# A helical minibinder at the surface of BshB1

The target is BshB1 from Calditrichota, a deacetylase involved in making the bacterial thiol bacillithiol. The sequence used here may represent a single domain of the protein.

Target sequence: MAKRMKNSEKTLQIDILAFGAHPDDVELGCGGSLFKLKKLGYRTGIVDLTEGELGSRGTVAERYKEAAESAEILEVDERTNLKIPDGQILNNQENRKKIIRLIRKHQPVLIIAPYPEDRHPDHGNSSRLITEAWFFSGVKKVLPEIPPHRPFRVLYYMAKYEFEPSFVMDITGEFDTKFRALQAYKSQFYNPEWPEEQTFISSRWFMDSVEFRARHFGWMAGVKYGEPFWIREPLALDDPVPIFSRKIL

The site is a helix near the end of this chain, together with neighbouring loops. Facing it is a minibinder of 66 residues folded into three helices.

Starting binder sequence: SLAEKYTDKEISRIMIELFRNEKSRDRLLEVMRAVDEQPAADRGDYKYQMKEGVAALYEQVMREEQ

Predicted structure:
């Protein structure tokens, strides 16, 4: 009997592939930007490195459902979980190859990762792992059975530790959608109907801090809501005029 | 005006301080939302109006703590 074409043979091209250590990290760091990029006509993807199974609230099954709902709200084209053990995001060959295979499969032009410095060790470990995988994705002798591809840049989003932004995405029109996507994680974030004890991120204070951060970096850039990003190498520009056409005063 | 008393860097630090303080956090968010609702916000001075509102709150909080 003739074999129909497998789903894995239908390459899903993704323009922007965003990585997080735990489900919700991407939404927190760049959810507004991903939704804006989708509205601009780019295809978007999310890669969660772990299932978040060390979390004290909710179950892994609930977390998968919440992550799928969040991805639907943000209109993400693809979401993948690599099932690396939570709290043990090792920068080793096995884990690098998992990421390289996704980068070469989806052919993104940009990837997004957590900033290298953070209070949570998984965020810093994820940043190093993803950045090294990005580099080696372009080295043809690494996984030589798959053609090499290196995205143009890694963009870094803010988690707990702050940085001076390289740029700020204006998410004024996308902030409400970002907030709804976060609220899909009923087990993780503020939910007054949740029966278990509060955690730091489930407090009303934490959800207020999401709004405050977007307003703070937005104000710095002259917009209502912003998401800050960092890049390692400076930008080379041919024409600054269309980029710097926003009034700041 | 109060906006001219402070640099942008000082206002950024003040915003963080006001937000981290439980006694001023809700007031800061109210000030920020009030700036959004001003009828003249589109007259090209959003950043200045925010700076003025944040500075005014900061000085009020500092007076209350003396």
């Amino acid at each position: 009997m003739a074999k129909r074409m497998k789903n894995s043979e239908k390459t899903l091209q993704i323009d922007i592939l965003a990585f997080g250590a735990h489900p919700d990290d991407v939404e927190l760091g760049c959810g507004g930007s991903l939704f804006k990029l989708k509205k601009l006509g780019y295809r978007t993807g999310i890669v969660d490195l772990t299932e978040g199974e060390l979390g004290s609230r909710g179950t892994v099954a609930e977390r998968y459902k919440e992550a799928a709902e969040s991805a639907e709200i943000l209109e993400v084209d693809e979401r993948t979980n690599l099932k690396i053990p939570d709290g043990q995001i090792l920068n080793n060959q096995e884990n690098r190859k998992k990421i390289i295979r996704l980068i070469r499969k989806h052919q993104p032009v940009l990837i997004i990762a957590p900033y290298p410095e953070d209070r949570h060790p998984d965020h810093g470990n994820s940043s190093r792992l993803i950045t090294e995988a990005w580099f080696f994705s372009g080295v043809k002798k690494v996984l030589p059975e798959i053609p090499p591809h290196r995205p143009f840049r890694v963009l870094y989003y803010m988690a707990k530790y702050e940085f001076e932004p390289s740029f700020v995405m204006d998410i004024t029109g996308e902030f409400d959608t970002k907030f709804r996507a976060l609220q899909a994680y009923k087990s993780q974030f503020y939910n007054p109907e949740w029966p278990e004890e509060q955690t730091f991120i489930s407090s009303r204070w934490f959800m207020d801090s999401v709004e405050f951060r977007a307003r703070h970096f937005g104000w710095m850039a002259g917009v209502k809501y912003g998401e800050p990003f960092w890049i390692r190498e400076p930008l080379a520009l041919d024409d600054p005029v269309p980029i710097f056409s926003r009034k700041i005063l | 005006s109060l906006a001219e008393k402070y640099t942008d860097k000082e206002i950024s630090r003040i915003m963080i301080e006001l937000f981290r303080n439980e006694k001023s956090r809700d007031r800061l968010l109210e000030v920020m939302r009030a700036v959004d609702e001003q009828p003249a916000a589109d007259r090209g001075d959003y950043k200045y109006q925010m700076k003025e509102g944040v500075a005014a709150l900061y000085e009020q909080v500092m007076r209350e703590e003396q």

The target helix displays the rings of Trp205, Phe212, His216 and Trp219, bordered by the charged Asp208, Glu211 and Arg215, with Lys224 in the following loop. Throughout, residues numbered above 66 belong to the target, and all edits are in the binder. Each mutant is made from, and compared with, the baseline, meaning the best design up to that point. Binding has not been measured, and all structures and outcomes here are computed predictions.

## The aromatic face of the target helix

The first mutant combines Asp8→Leu, Arg25→Trp and Met50→Glu, and is predicted to destabilize the complex severely. In the starting design, Asp8 on helix 1 and Met50 on helix 3 both lie against target Trp219, while Arg25 on helix 2 rests on Trp205. The mutant cannot be placed reliably, so its contacts are unknown. Putting a carboxylate where methionine meets an indole ring is plausibly costly, although the edits cannot be judged separately.

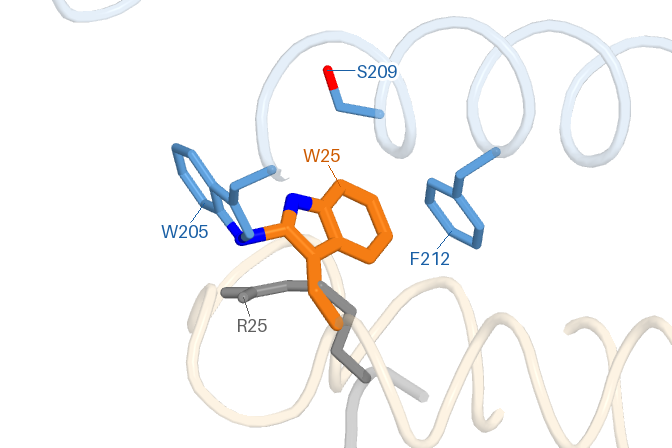
Arg25→Trp beside target Trp205, Ser209 and Phe212, with the old side chain in gray, the new one in orange and target residues in blue. These views use one predicted model apiece and draw its polar contacts as dashes; only those that persist from model to model count as bonds in the text.

With Arg25→Phe, Asp45→Trp and Tyr46→Leu, predicted binding is much weaker. Tyr46 on helix 3 ordinarily spans target Trp219, Val223 and Lys224, whereas Asp45 only grazes Leu249. No dependable arrangement emerges for the mutant. Leucine may cover the tyrosine's patch poorly, and offering Trp205 an aromatic partner at position 25 does not rescue the combination.

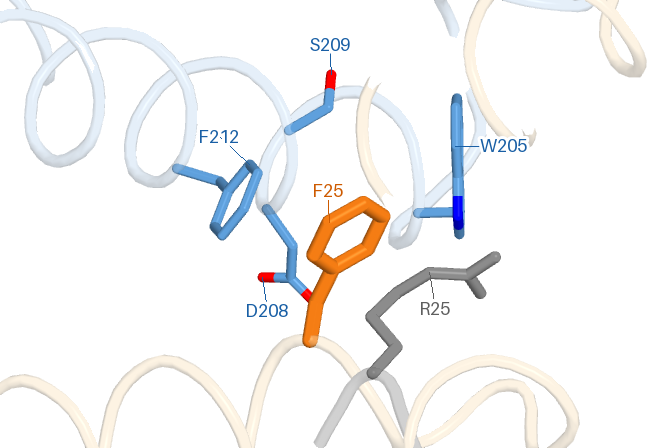
Arg25→Phe near target Trp205, Asp208, Ser209 and Phe212.

Ile11→Val, Met15→Val and Asp26→Glu together come out far behind in the prediction. Baseline Met15 reaches across target Phe212, His216 and Trp219, and Ile11 also touches Trp219. The mutant's position is uncertain, but valines probably lack the reach to fill this surface. Glutamate at position 26 also preserves the negative charge that sits near target Asp208.

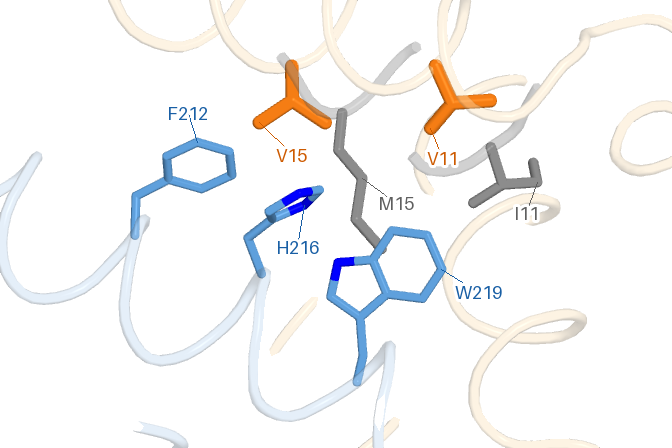
Met15→Val and Ile11→Val with target Phe212, His216 and Trp219.

For Met15→Thr, Asp26→Glu and Tyr46→Gln, the predicted effect is strongly negative. Both Met15 and Tyr46 make broad contacts that include target Trp219, and here both give way to smaller polar residues. Loss of nonpolar surface is a reasonable explanation, though there is no trustworthy model of the new interface to confirm it.

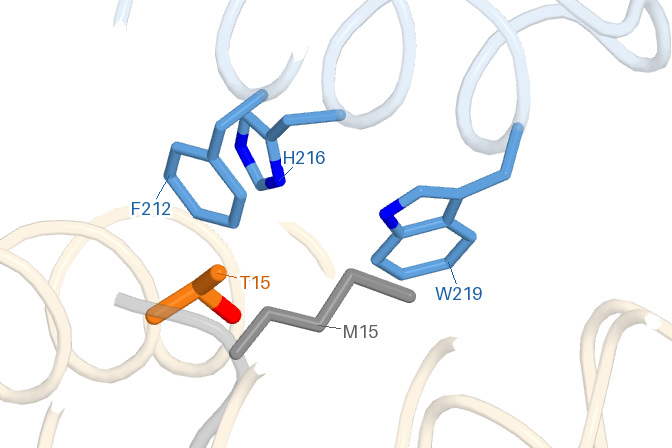
Met15→Thr facing target Phe212, His216 and Trp219.

The combination of Ile16→Leu, Asp26→Tyr and Lys47→Val is predicted to be very harmful. Leu16 still meets target Phe212 and His216, Tyr26 removes the like-charge pairing with Asp208 without finding a partner, and binder Tyr46 gains a hydrogen bond to Arg215. Val47 stays against Trp219 but loses the lysine's backbone hydrogen bond with that residue and its bond to the Met220 backbone. These lost bonds, which may fix helix 3 at the end of the target helix, are a likely contributor.

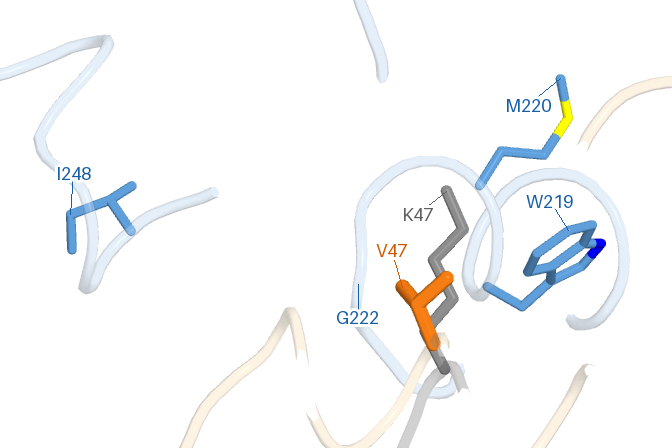
Lys47→Val beside target Trp219, Met220, Gly222 and Ile248.

A mutant carrying Ser12→Lys, Phe19→Tyr and Arg25→Val falls far behind in the prediction. In the baseline, Ser12 hydrogen-bonds to target His216, Phe19 nestles among Trp205, Asp208, Ser209 and Phe212, and Arg25 covers Trp205. The long lysine or the added hydroxyl could crowd these sites, and valine may fall short of Trp205, but the mutant has no reliable placement against which to check these ideas.

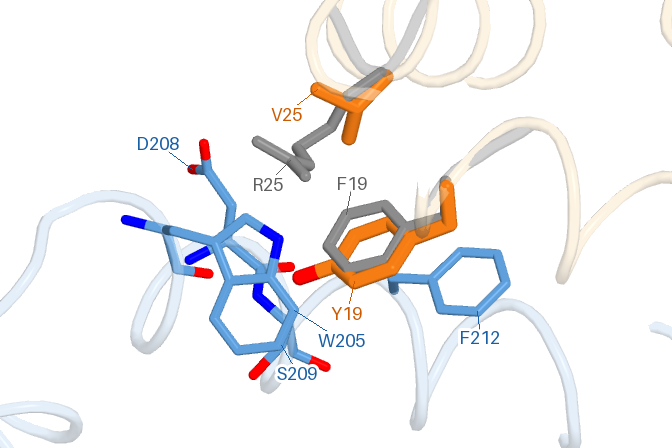
Phe19→Tyr and Arg25→Val, superimposed on the baseline pose, with target Trp205, Asp208, Ser209 and Phe212.

## Around target Arg215 and Trp219

Met32→Leu, Arg33→Asn and Lys47→Met are predicted to destabilize the complex greatly. Leu32 keeps the methionine's contacts with target Arg215 but no longer reaches Phe212. Asn33 exchanges a salt bridge to Glu211 for a hydrogen bond to Arg215, and Met47, lacking an amino group, loses the bond to the Met220 backbone. Binder Asp8 and Leu29 also slip away from Trp219 and Asp208, respectively, so the damage may be spread across the interface.

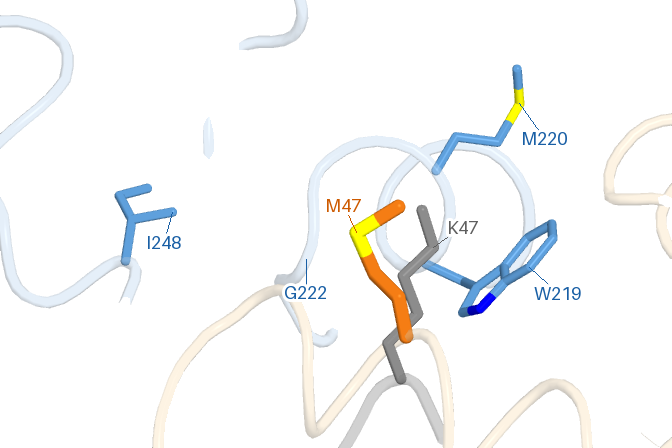
Lys47→Met with target Trp219, Met220, Gly222 and Ile248.

After Asp45→Tyr, Tyr46→Trp and Lys51→Met, predicted binding is weaker. Tyr45 finds no lasting partner, and Met51 lies on target Trp219 as the lysine does. Trp46 retains Val223 and Lys224 but leaves Trp219, while binder Lys47 picks up Leu249. The larger rings apparently add little useful surface, though the responsible edit is unclear.

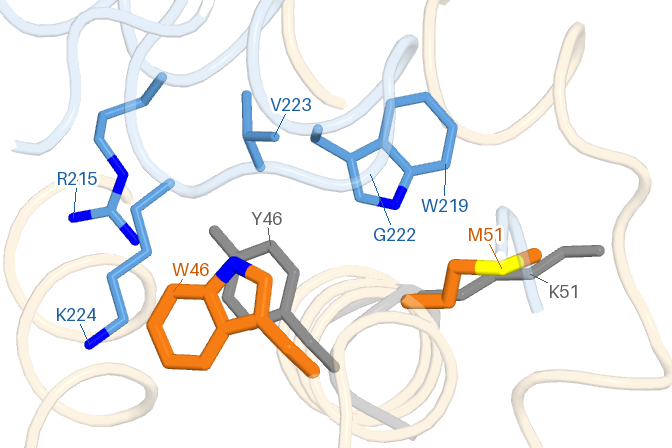
Tyr46→Trp and Lys51→Met near target Arg215, Trp219, Val223 and Lys224.

Taken together, Asp8→Asn, Ser12→Met and Met32→Ile have a large negative predicted effect. The mutant settles into no convincing position. A methionine side chain cannot reproduce the hydrogen bond from Ser12 to target His216, and the shorter, branched isoleucine may fail to bridge Phe212 and Arg215 as Met32 does. The starting design is still the baseline.

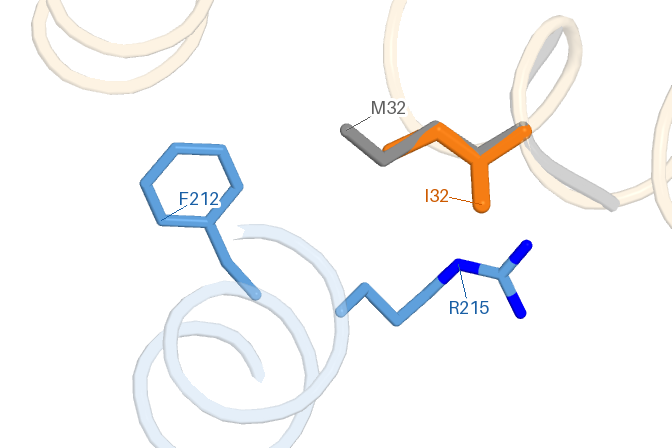
Met32→Ile, overlaid on the baseline pose, beside target Phe212 and Arg215.

## The loops bordering the target helix

The next mutant carries Lys9→Arg, Ile11→Met and Glu37→Asp, and comes out ahead in the prediction. Lys9 has no steady partner, whereas Arg9 forms a salt bridge with target Glu164, a pairing well suited to its broad guanidinium group. Met11 keeps the contact with Trp219, Asp37 remains free of the target, and binder Lys47 gains Ile248. The salt bridge may contribute, but its effect is not isolated. All three edits enter the baseline.

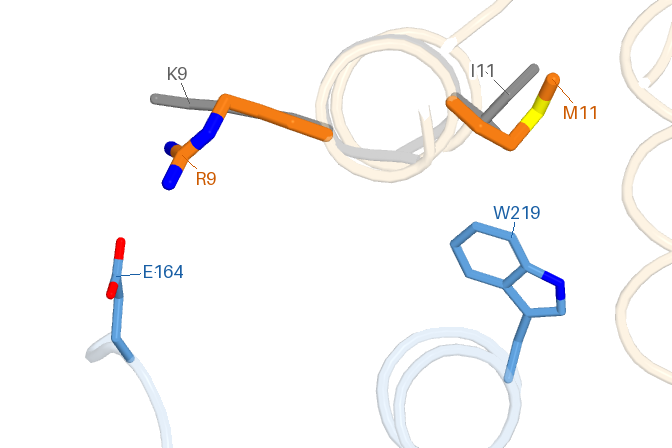
Ile11→Met and Lys9→Arg with target Glu164 and Trp219.

Asp36→Gly, Gly44→Glu and Gly53→Ala are predicted to stabilize the complex. Gly36 gives up the aspartate's salt bridges to target Arg215 and Lys224, but the recently introduced Asp37 now pairs with Lys224. Binder Arg33 comes to lie on Arg215, and Arg43 on Gly222. Removing a side chain may let the binder settle differently, while Glu44 and Ala53, which make no lasting target contact, may support helix 3 better than glycines do. This mutant becomes the baseline.

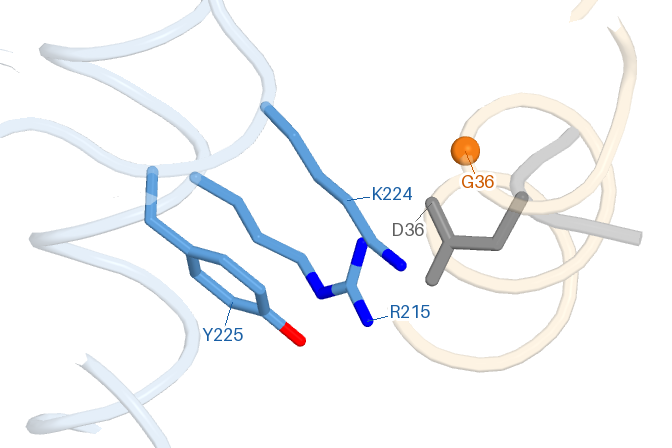
Asp36→Gly beside target Arg215, Lys224 and Tyr225.

With Arg43→Tyr, Tyr46→Asn and Lys47→Phe, predicted binding is far weaker. Tyr43 escapes the like charge of target Arg246 and bonds to the Ile248 backbone, and Phe47 reaches Ile248 and Leu249. However, Asn46 abandons the whole patch of Trp219, Gly222, Val223 and Lys224, position 47 loses its bond to Met220, and binder Asp8 leaves Trp219. New contacts with the target's tail seem a poor exchange for these.

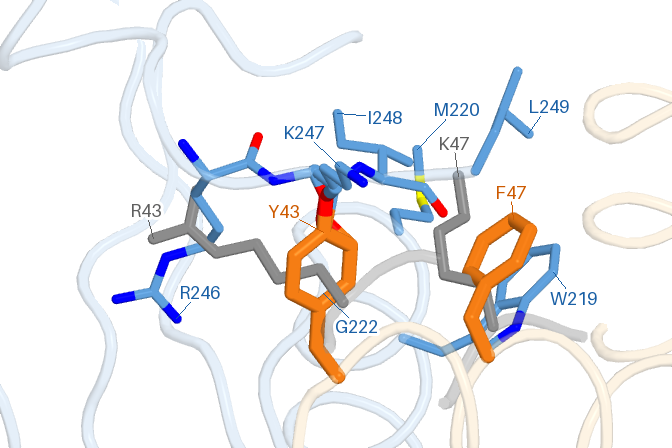
Arg43→Tyr and Lys47→Phe among target Trp219, Met220, Gly222 and Arg246 to Leu249.

Arg9→Lys, Met11→Ile and Lys23→Glu are predicted to be harmless, leaving the design about level with the baseline. The first two edits restore the starting residues, removing the salt bridge to target Glu164 while preserving contact with Trp219. Position 23, in a binder loop, has no steady partner in either form. The Glu164 bridge thus appears dispensable in this setting, which cautions against crediting it with the earlier gain. The baseline keeps Arg9, Met11 and Lys23.

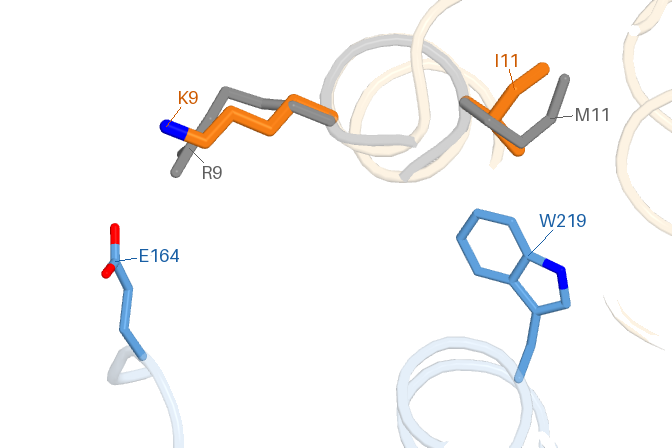
Met11→Ile and Arg9→Lys with target Glu164 and Trp219.

## The surroundings of target Phe212

The predicted effect of Leu28→Val, Leu29→Asn and Tyr46→Phe is negative. Val28 no longer reaches target Phe212, and Asn29 only brushes a surface where leucine rests on Asp208, Glu211 and Phe212. Phe46 keeps the tyrosine's partners except Lys224. New salt bridges from binder Arg33 to Asp208 and from Asp37 to Arg215 do not make up the difference, suggesting that the nonpolar cover supplied by helix 2 matters.

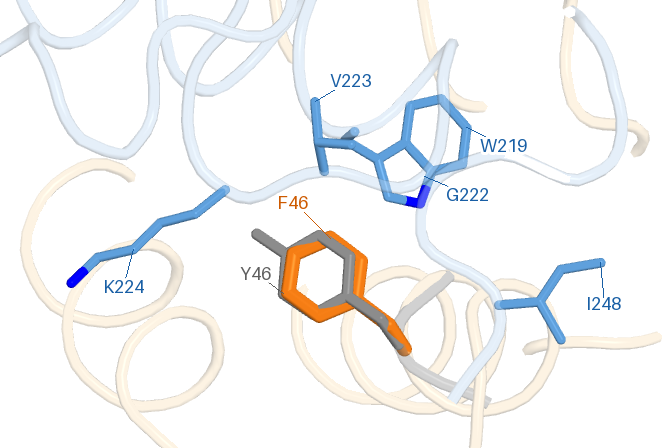
Tyr46→Phe near target Trp219, Gly222, Val223 and Lys224.

Ser12→Glu, Leu29→Phe and Lys51→Val are predicted to be severely harmful. They alter the serine bonded to target His216, the leucine beside Phe212 and the lysine lying along Trp219, and the resulting complex is too uncertain to read. Crowding at position 12 or 29 is possible. Every mutant with a larger residue at position 12 fares badly, though always in the company of other edits.

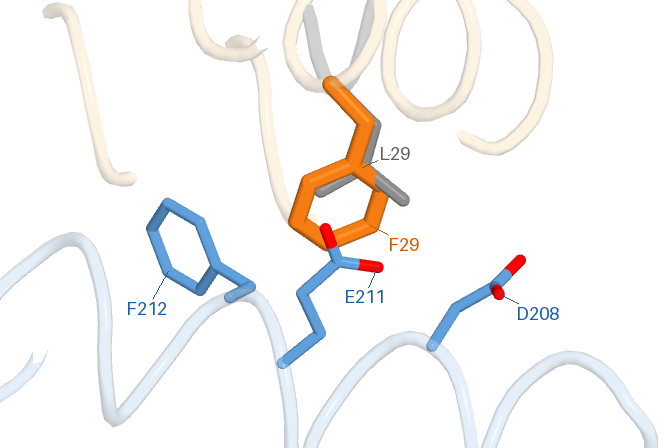
Leu29→Phe, placed on the baseline pose, with target Asp208, Glu211 and Phe212.

A mutant with Met15→Ile, Ile16→His and Leu29→Met comes out behind in the prediction. Ile15 touches the same rings as the methionine, and His16 keeps target Phe212 and His216 while adding a hydrogen bond to Glu162. Met29 loses Asp208, which now pairs with binder Arg33. These contacts do not readily explain the decline, although partly burying a polar histidine could carry a cost.

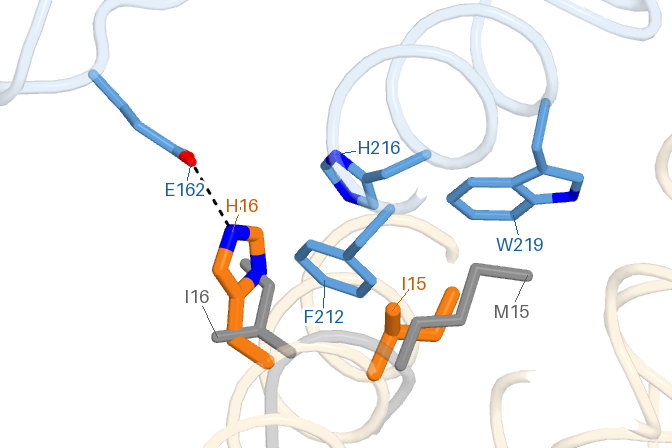
Met15→Ile and Ile16→His facing target Glu162, Phe212, His216 and Trp219.

## Target Trp205 and the Gly222 loop

For Arg25→Tyr, Gly36→Trp and Arg43→Tyr, predicted binding is much weaker. In the baseline, Arg25 lies on target Trp205, Gly36 skims Arg215 and Lys224, and Arg43 meets Gly222, Arg246 and Ile248. No credible placement is found for the mutant. Tryptophan may not fit where glycine approaches the target, but the loss of either arginine could also matter.

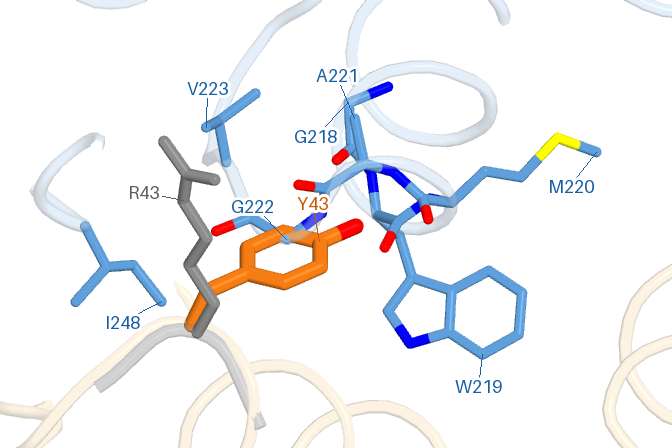
Arg43→Tyr, superimposed on the baseline pose, beside target Gly218 to Val223 and Ile248.

Glu4→Asp, Thr7→Ser and Tyr46→Phe leave predicted binding essentially unchanged, and the baseline stands. Loop positions 4 and 7 have no steady target contact before or after. Phe46 retains target Gly222, Val223 and Lys224 but not Trp219, so neither that contact nor the tyrosine hydroxyl seems essential. By inference, the earlier decline with Phe46 owes more to the accompanying edits at positions 28 and 29.

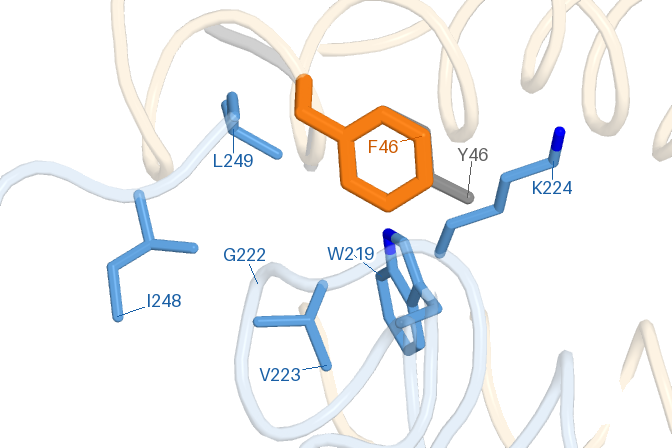
Tyr46→Phe with target Trp219, Gly222, Val223, Lys224, Ile248 and Leu249.

## The interface as a whole

The best design carries Lys9→Arg, Ile11→Met, Asp36→Gly, Glu37→Asp, Gly44→Glu and Gly53→Ala. It comes out far ahead of the start in the prediction, and its interface is modelled with confidence.

Final binder sequence: SLAEKYTDREMSRIMIELFRNEKSRDRLLEVMRAVGDQPAADREDYKYQMKEAVAALYEQVMREEQ

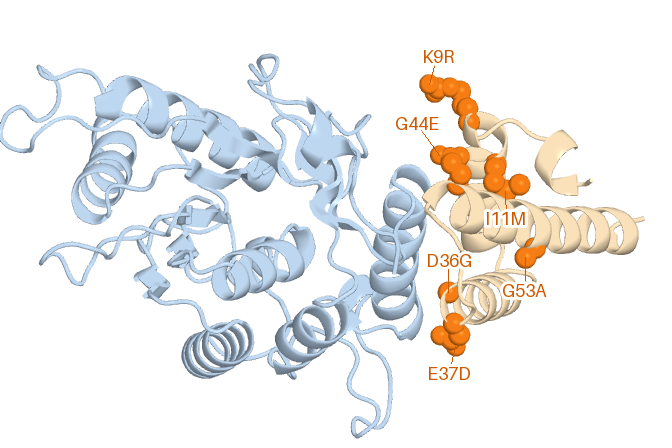
The whole final complex, with the target in pale blue, the binder in pale orange and side chains that differ from the start as orange spheres.

The predictions favor a binder that covers the target's row of rings with closely fitting nonpolar side chains. Met15 spans target Phe212, His216 and Trp219, while Ile16, Phe19, Leu28, Leu29 and Met32 surround Phe212. Methionine or isoleucine at position 11 joins Met50 and the long stems of Lys47 and Lys51 around Trp219, and Arg25 lies on Trp205. Position 46 suits tyrosine or phenylalanine against the Gly222 loop.

The favored polar contacts come from a small Ser12 bonded to target His216, Lys47 bonded to the Met220 backbone, and Arg33 paired with Glu211. Asp37 pairs with Lys224 in a background that has glycine at position 36 and helix-favoring residues at 44 and 53. Because the edits come in groups, these individual preferences remain inferences. Collectively, the predictions argue against shortening the central nonpolar residues or making them polar, placing bulky side chains at positions 12 and 36, replacing Lys47 with a hydrophobic residue, or trading central packing for extra contacts at the rim.